Biochemist: What is the target, and where does the binder sit?

Structural biologist: It is deoxycytidine triphosphate deaminase, an enzyme of nucleotide metabolism. The site spans several strands and their neighboring loops, including the N-terminal segment.

Biochemist: The target sequence is MSYGLSSYGYDIRMSREFMIFENKGTTLMDPKAVDMQALVSFEGDAAIIPPNSFALAKTVEYFRIPRDVLTICVGKSTYARCGIIINVTPFEPEWEGTATLEISNTSPVPAKIYAEEGIAQVIFLSADGVCEVSYGDRKGKYQGQKDITLSRV

The starting minibinder, of 90 residues, is GRRLRGRALIIFVDRDDLDDLEEEFEEFFEDVDDEDLRELFRENSDELEEILDEIEEAAREHAKRGVPVWVFAFRLGNRIFVIVIDDERR

Computed backbone of the complex, before any changes:
Amino acid sequence: MSYGLSSYGYDIRMSREFMIFENKGTTLMDPKAVDMQALVSFEGDAAIIPPNSFALAKTVEYFRIPRDVLTICVGKSTYARCGIIINVTPFEPEWEGTATLEISNTSPVPAKIYAEEGIAQVIFLSADGVCEVSYGDRKGKYQGQKDITLSRV
Amino acid sequence: GRRLRGRALIIFVDRDDLDDLEEEFEEFFEDVDDEDLRELFRENSDELEEILDEIEEAAREHAKRGVPVWVFAFRLGNRIFVIVIDDERR
């Protein structure tokens, strides 16, 4: 057993499975009517995201977050400085599952994202009290997920 | 500053050590050069034991499902602990 005292959080890793948005005639992105055929599945050591496009991936890690701990995810500066925005959801109190990574390439050139390397940092916070209504209490749409989950209406 | 209360202790555990998790934590708290952590353990040992039992049970159940890395967060007193169980790190 090894350990470290840290106020910086835990570096989460992207898995080797990801979906890349490859526009095949889509003229409008509608979150209520996502074109599933534009999201192309890949497996490998790196994701190559086209200019002004995005990818969905999952973490290597399976998380269990208790009712009295909050989390914040921040993309690593290495990627942020390259115009790559990483969002990680959901990390609410009482969350359990792998996390979906939403990776946006805001640059005019292709972006390379390395699998199984740190991509974002999870920061763990104290809550003053137990959430009155937690993610589990609401039967959250993504509770217990282990694969990449697309937007649910 | 110290505006965030995110002083988490991150603990990396080999999957092979799960059966001894409580003993490993007792040794950790006895050996750590931090009186606040030792006092935290003394004040909360029963609660910690229950948390570790739940973690051991959850980890064994999910090991059957092929998940390679587990991250269990929990709060004990005024401190956050994060146990990372990783088959790939030694």

How do they meet?

Structural biologist: The binder's first strand pairs with the backbone of target Ser2, Gly4 and Ser6, and its second with target Tyr62 and Arg64. Its third lies against target Tyr10 and Phe124. All the structures and effects we discuss come from computation, not from experiment.

Biochemist: The first round makes L4A and R5N in the binder's opening loop, and F72L in its second strand. What happens?

Structural biologist: They are predicted to be tolerated, and the start remains the baseline. Position 4 lets go of target Leu125, and position 5 loses its backbone hydrogen bond to target Ser126, suggesting these loop contacts are dispensable. Leu72 meets target Arg64 as phenylalanine does.

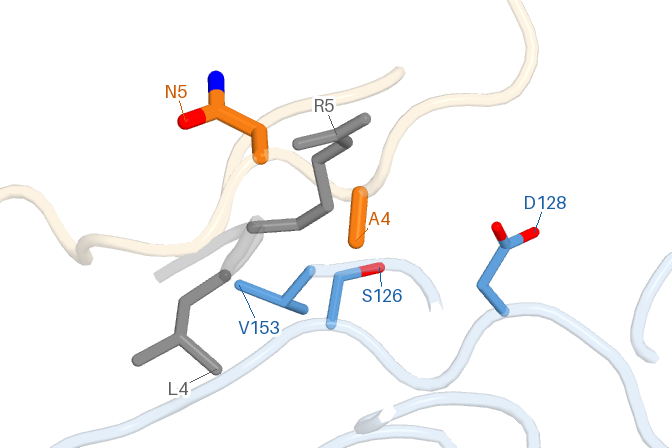
L4A and R5N near target Ser126 and Asp128, with old side chains gray, new ones orange and target residues blue. Each close-up shows one of several predicted models, with close polar atoms joined by dashes; only those that persist from model to model count as bonds in the text.

Biochemist: What about F12L, R75K and I80V, one in each strand?

Structural biologist: Predicted affinity is about the same, so none is kept. Leu12 loses target Ser2 and Tyr10, while Lys75 still reaches target Asp68 and Ala127. The smaller Val80 trades target Phe124 and Leu125 for Val69.

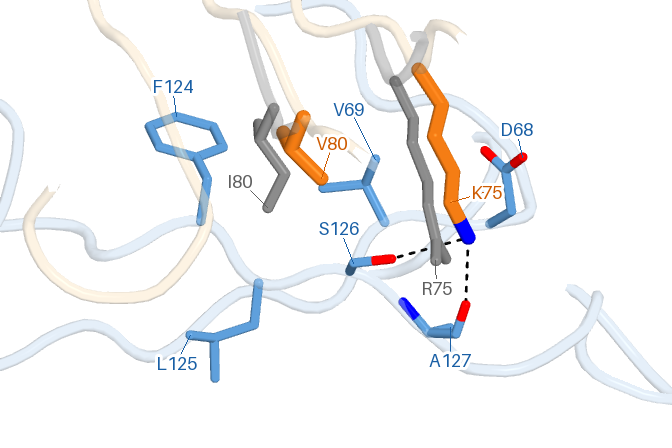
R75K and I80V with target Asp68, Val69 and Phe124 through Ala127.

Biochemist: And E24I in the first helix, with V69H and V84L in the strands?

Structural biologist: That is predicted to be very damaging, and no reliable complex emerges. In the baseline, Glu24 touches target Met1, Val69 target Val60 and Glu61, and Val84 target Tyr10. Compact valines may fit best here, but the three effects can't be separated.

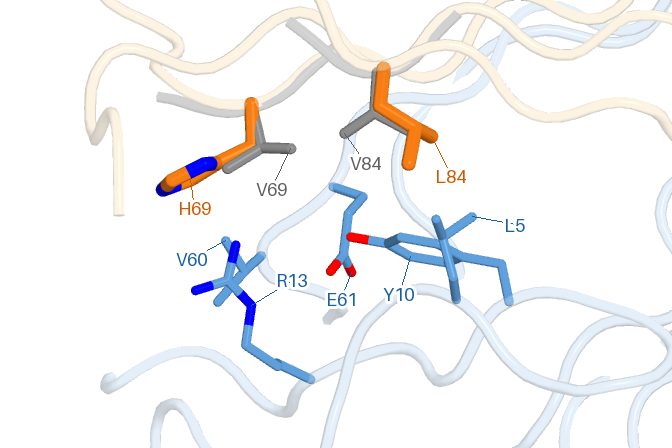
V69H and V84L near target Tyr10, Val60 and Glu61.

Biochemist: How do L9G, F74Y and E88D fare?

Structural biologist: They are predicted to impair binding. Gly9 gives up leucine's contacts with target Tyr3 and Leu5, the binder shifts, and its first strand unpairs from target Gly4 and Ser6. Flexible glycine plausibly loosens that strand. Positions 74 and 88 hardly engage the target either way.

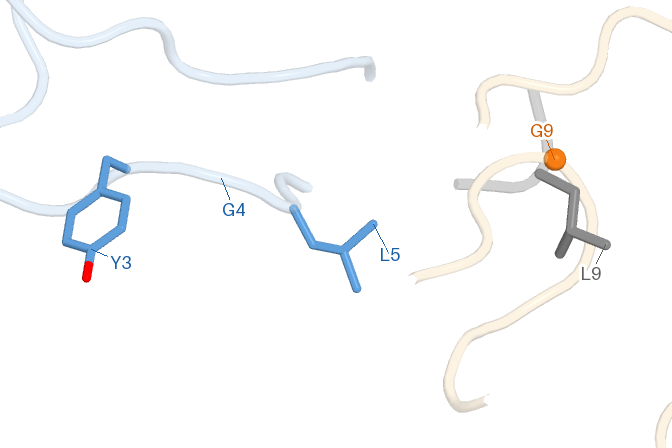
L9G beside target Tyr3, Gly4 and Leu5.

Biochemist: Next, I10Y and F12V in the first strand, with P68M in a loop?

Structural biologist: Predicted affinity is far lower, with no dependable placement of the binder. The baseline's Ile10 and Phe12 both pair with the target backbone and lean on target Tyr10, whereas Pro68 only grazes target Val60. A bulky tyrosine may not fit isoleucine's space.

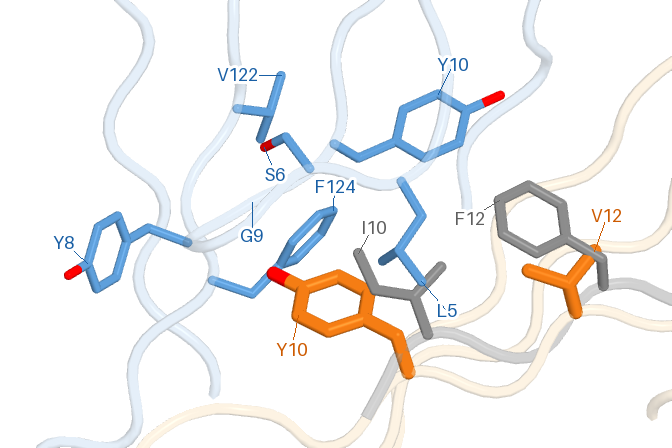
I10Y and F12V near target Gly9, Tyr10 and Phe124.

Biochemist: What of A58H and H62R in the second helix, plus W70A in the second strand?

Structural biologist: They are predicted to improve binding, and this becomes the baseline. His58 rests against target Arg64, which alanine scarcely reaches. Binder Arg62 keeps the contact with target Tyr62, adds a hydrogen bond to it and forms a salt bridge with target Glu96. Ala70 largely surrenders tryptophan's contact with that tyrosine. The longer helix side chains may more than compensate, though no mutation is isolated.

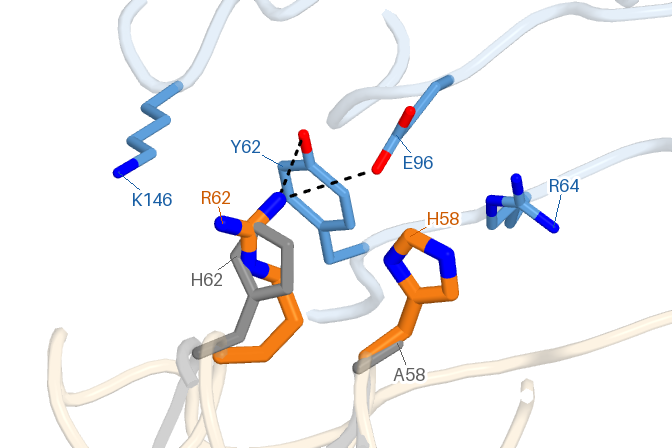
H62R and A58H with target Tyr62, Arg64 and Glu96.

Biochemist: From there, R7Q in the opening loop, with F28M and R65I in the helices?

Structural biologist: The set is predicted to be harmless but brings no gain, so the baseline stands. Met28, also hydrophobic, covers target Met1 and Tyr3 as phenylalanine does, and Gln7 stays peripheral. Ile65 removes a positive charge near target Lys146, while binder Arg62 loses its hydrogen bond to target Tyr62.

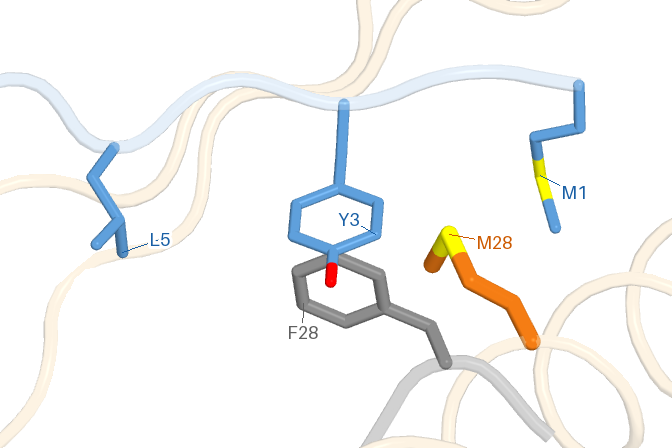
F28M beside target Met1, Tyr3 and Leu5.

Biochemist: What do the strand mutations V71M, F74M and V82R do?

Structural biologist: They are predicted to destabilize the complex severely, leaving no trustworthy arrangement. Baseline Val71 nestles among target Tyr10, Glu61 and Phe63, and Val82 against target Phe124, while Phe74 is marginal. Longer side chains, one charged, probably suit this largely hydrophobic patch poorly.

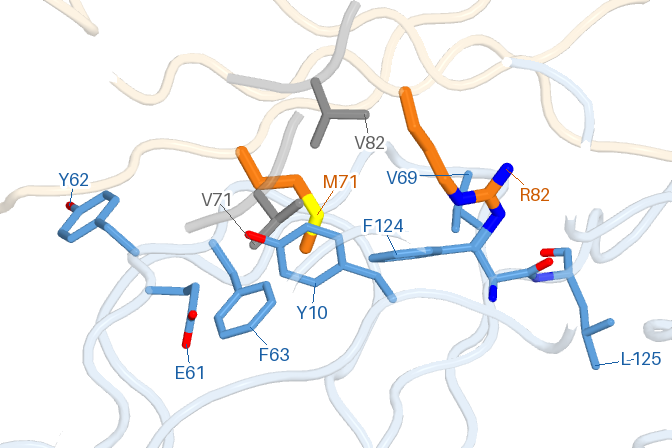
V71M and V82R near target Tyr10, Phe63 and Phe124.

Biochemist: And the round with R3H, F12T and R62M?

Structural biologist: Predicted affinity is essentially unchanged, and so is the baseline. Thr12 loses the ring's contact with target Tyr10 but pairs with the backbone of target Ser2. His3 makes no lasting contact. Met62 still lies against target Tyr62 without arginine's hydrogen bond or salt bridge, so those may be optional.

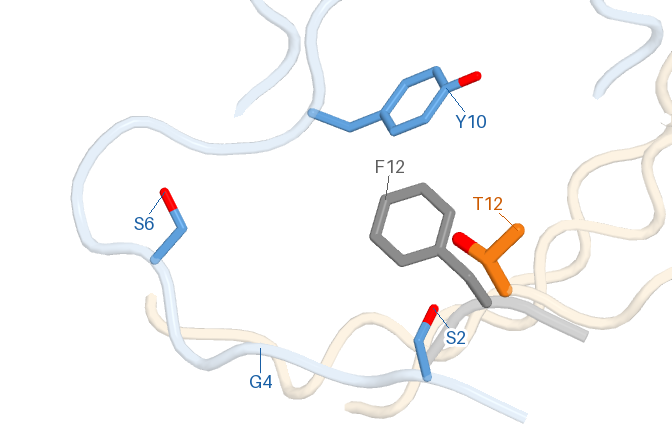
F12T with target Ser2 and Tyr10.

Biochemist: How about R3Q, with I80T and D86I in the third strand?

Structural biologist: Together they are predicted to be harmful. Polar Thr80 hydrogen-bonds to target Ser126 and meets target Val69, but abandons target Phe124 and Leu125. Ile86 cannot keep the salt bridge to target Arg13, although binder Glu88 takes it up. Gln3 stays at the fringe. Lost hydrophobic contact may be part of the cost.

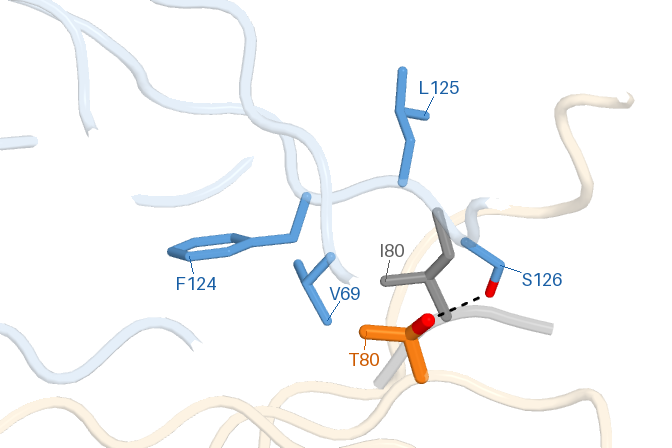
I80T among target Val69, Phe124, Leu125 and Ser126.

Biochemist: Suppose the helices take E24K and E54M, and the second strand V71L?

Structural biologist: Predicted affinity is lower. Lys24 still touches target Met1, but neutral Met54 forfeits a salt bridge to target Arg64. Leu71 keeps its backbone pairing while exchanging target Glu61 for Phe124. Either the lost charge pair or the altered fit could be responsible.

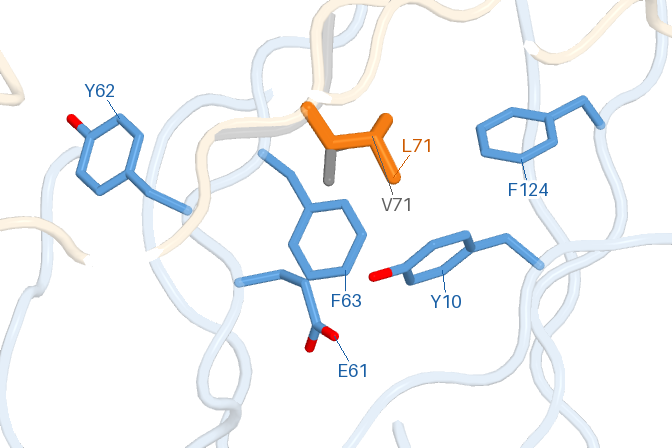
V71L with target Tyr10, Glu61, Phe63 and Phe124.

Biochemist: What follows from L4I, R7K and I10F?

Structural biologist: These are predicted to impair binding. Ile4 loses target Leu70 and Ala127, although Lys7 gains target Leu5 and Tyr8, and Phe10 adds target Phe124. Meanwhile binder Val13, Phe25 and Phe28 all release target Met1. Accommodating the larger ring may disturb the hold on the target's N-terminus.

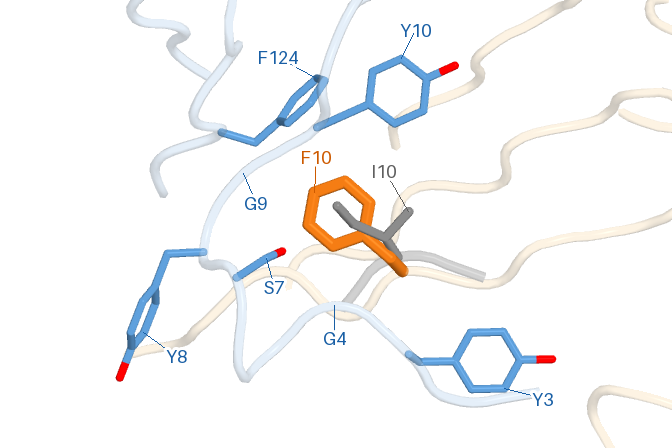
I10F near target Gly9, Tyr10 and Phe124.

Biochemist: And F12L, F72Y and D86E, across the three strands?

Structural biologist: They are predicted to be advantageous, and all carry into the new baseline. Leu12 leaves target Tyr10 and pairs with the backbone of target Ser2. Tyr72 stays against target Arg64, the longer Glu86 retains the salt bridge to target Arg13, and binder His58 gains target Tyr62. These modest changes don't clearly explain the gain, and F12L also appears in an earlier neutral round.

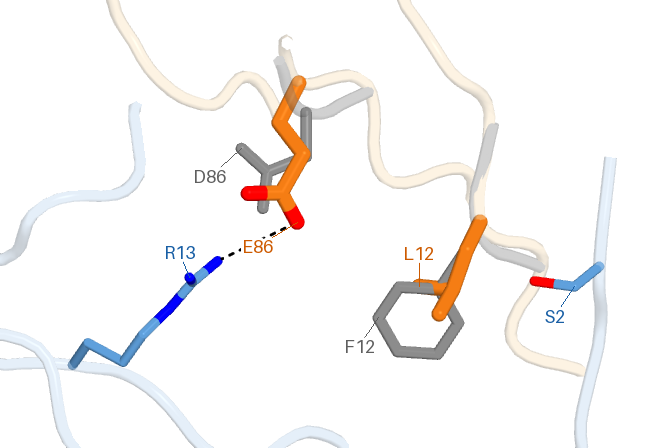
F12L and D86E with target Ser2 and Arg13.

Biochemist: What about V32K in a loop, with R75K and V84F?

Structural biologist: That combination is predicted to destabilize the complex. Lys32 loses a faint contact with target Tyr3. Lys75 swaps a salt bridge with target Asp128 for hydrogen bonds to target Ser126 and Ala127. Phe84 remains on target Tyr10, but the binder's first strand loses contacts with target Met1 and Gly4. Since R75K is tolerated in an earlier set, crowding by the ring is a reasonable suspect.

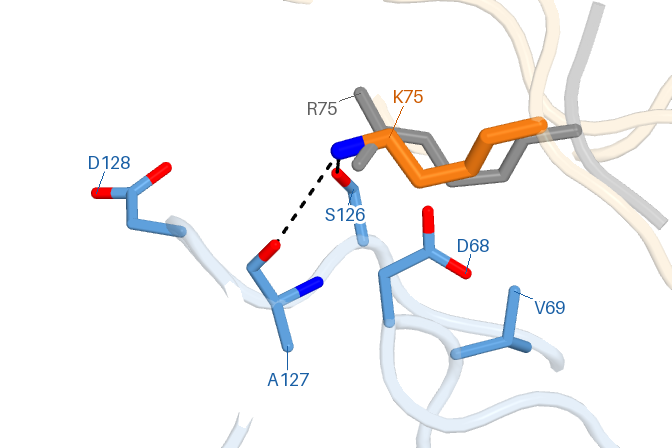
R75K near target Asp68, Ser126, Ala127 and Asp128.

Biochemist: How does the design respond to R7L, L9F and V69R?

Structural biologist: Its predicted affinity is lower. Leu7 remains marginal, and Phe9 loses leucine's contact with target Leu5. Arg69 hydrogen-bonds to target Tyr10 but brings positive charge close to target Arg13, whose salt bridge with binder Glu86 disappears. Repulsion likely contributes.

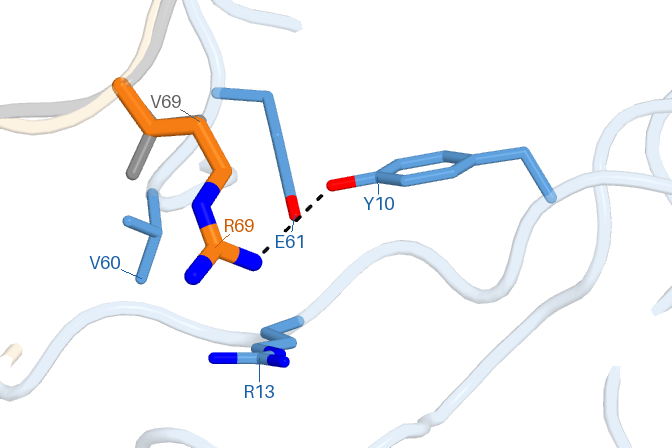
V69R with target Tyr10, Arg13, Val60 and Glu61.

Biochemist: Then A73D and R75K in the second strand, with E86D?

Structural biologist: They are predicted to be highly damaging, and the binder has no convincing position. Baseline Ala73 pairs with the backbone of target Arg64 and tucks against target Phe124, where burying aspartate would probably be costly. The other mutations keep the charges that face target Asp128 and Arg13.

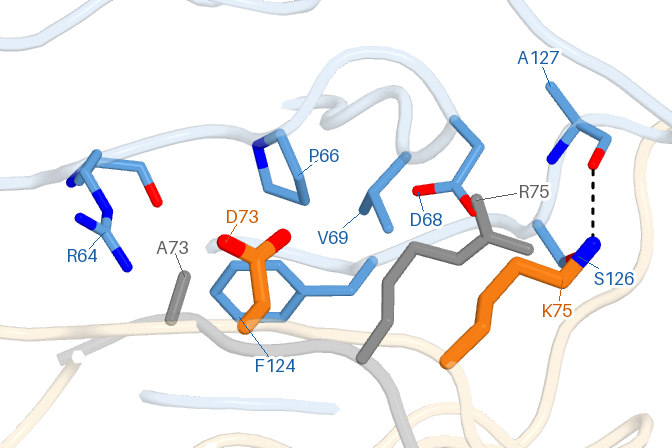
A73D and R75K near target Arg64, Asp68 and Phe124.

Biochemist: And L4Y, A8S and A73K?

Structural biologist: These are predicted to impair binding greatly, again without a credible complex. In the baseline, Leu4 has no stable contact, but Ala8 and Ala73 both touch target Phe124. Rounds with either charge at position 73 fare badly, suggesting a need for something small and nonpolar, though Ser8 may contribute here.

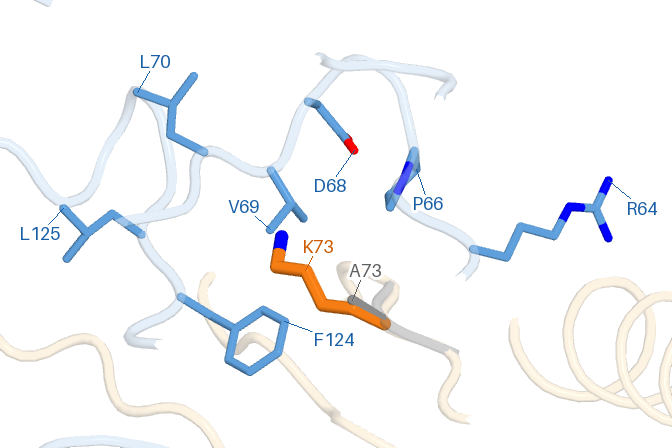
A73K, overlaid on the baseline's pose, near target Arg64, Val69 and Phe124.

Biochemist: What do R5Y, I11H and A70Y give?

Structural biologist: The trio is predicted to be harmful. Tyr5 spreads along target Leu5 through Tyr8, and Tyr70 meets target Tyr62. However, the more polar His11 loses target Met1 and Tyr3, the binder shifts, and its first strand unpairs from target Ser2 and Gly4. The new aromatic contacts apparently cannot replace that anchoring.

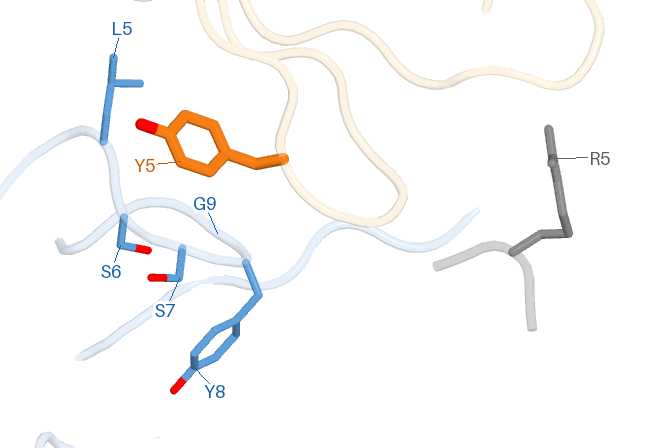
R5Y alongside target Leu5 through Gly9.

Biochemist: Which design is best overall?

Structural biologist: The one combining A58H, H62R and W70A with F12L, F72Y and D86E. Its predicted affinity is far higher than the start's, and its interface is modelled with confidence. Its sequence is GRRLRGRALIILVDRDDLDDLEEEFEEFFEDVDDEDLRELFRENSDELEEILDEIEEHARERAKRGVPVAVYAFRLGNRIFVIVIEDERR

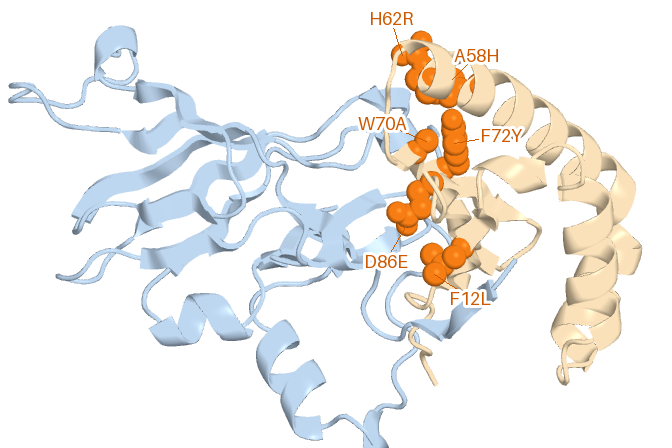
The whole final complex, with the target pale blue, the binder pale orange and side chains that differ from the start as orange spheres.

Biochemist: So what does this target want from a binder?

Structural biologist: The predictions favor backbone pairing along two edges: binder positions 10 and 12 with target Gly4 and Ser2, and positions 69, 71 and 73 with target Tyr62 and Arg64. They favor hydrophobic side chains at binder positions 9, 11 and 28 around target Met1, Tyr3 and Leu5. Across the surface around target Tyr10 and Phe124, they prefer the binder's compact nonpolar set of Ile10, Val69, Val71, Ala73, Ile80, Val82 and Val84.

At the rim, the favored design has side chains at 58 and 62 long enough to cover target Tyr62 and Arg64, arginine at 75 near target Asp128, and an acid at 86 facing target Arg13. Binder positions 12 and 62 accept some variety.

Because the mutations come in groups, the warnings are inferences. The predictions disfavor charge at binder positions 73 and 82, positive charge near target Arg13, extra bulk at 10, 69, 71 and 84, glycine at 9, and polar replacements at 11 and 80.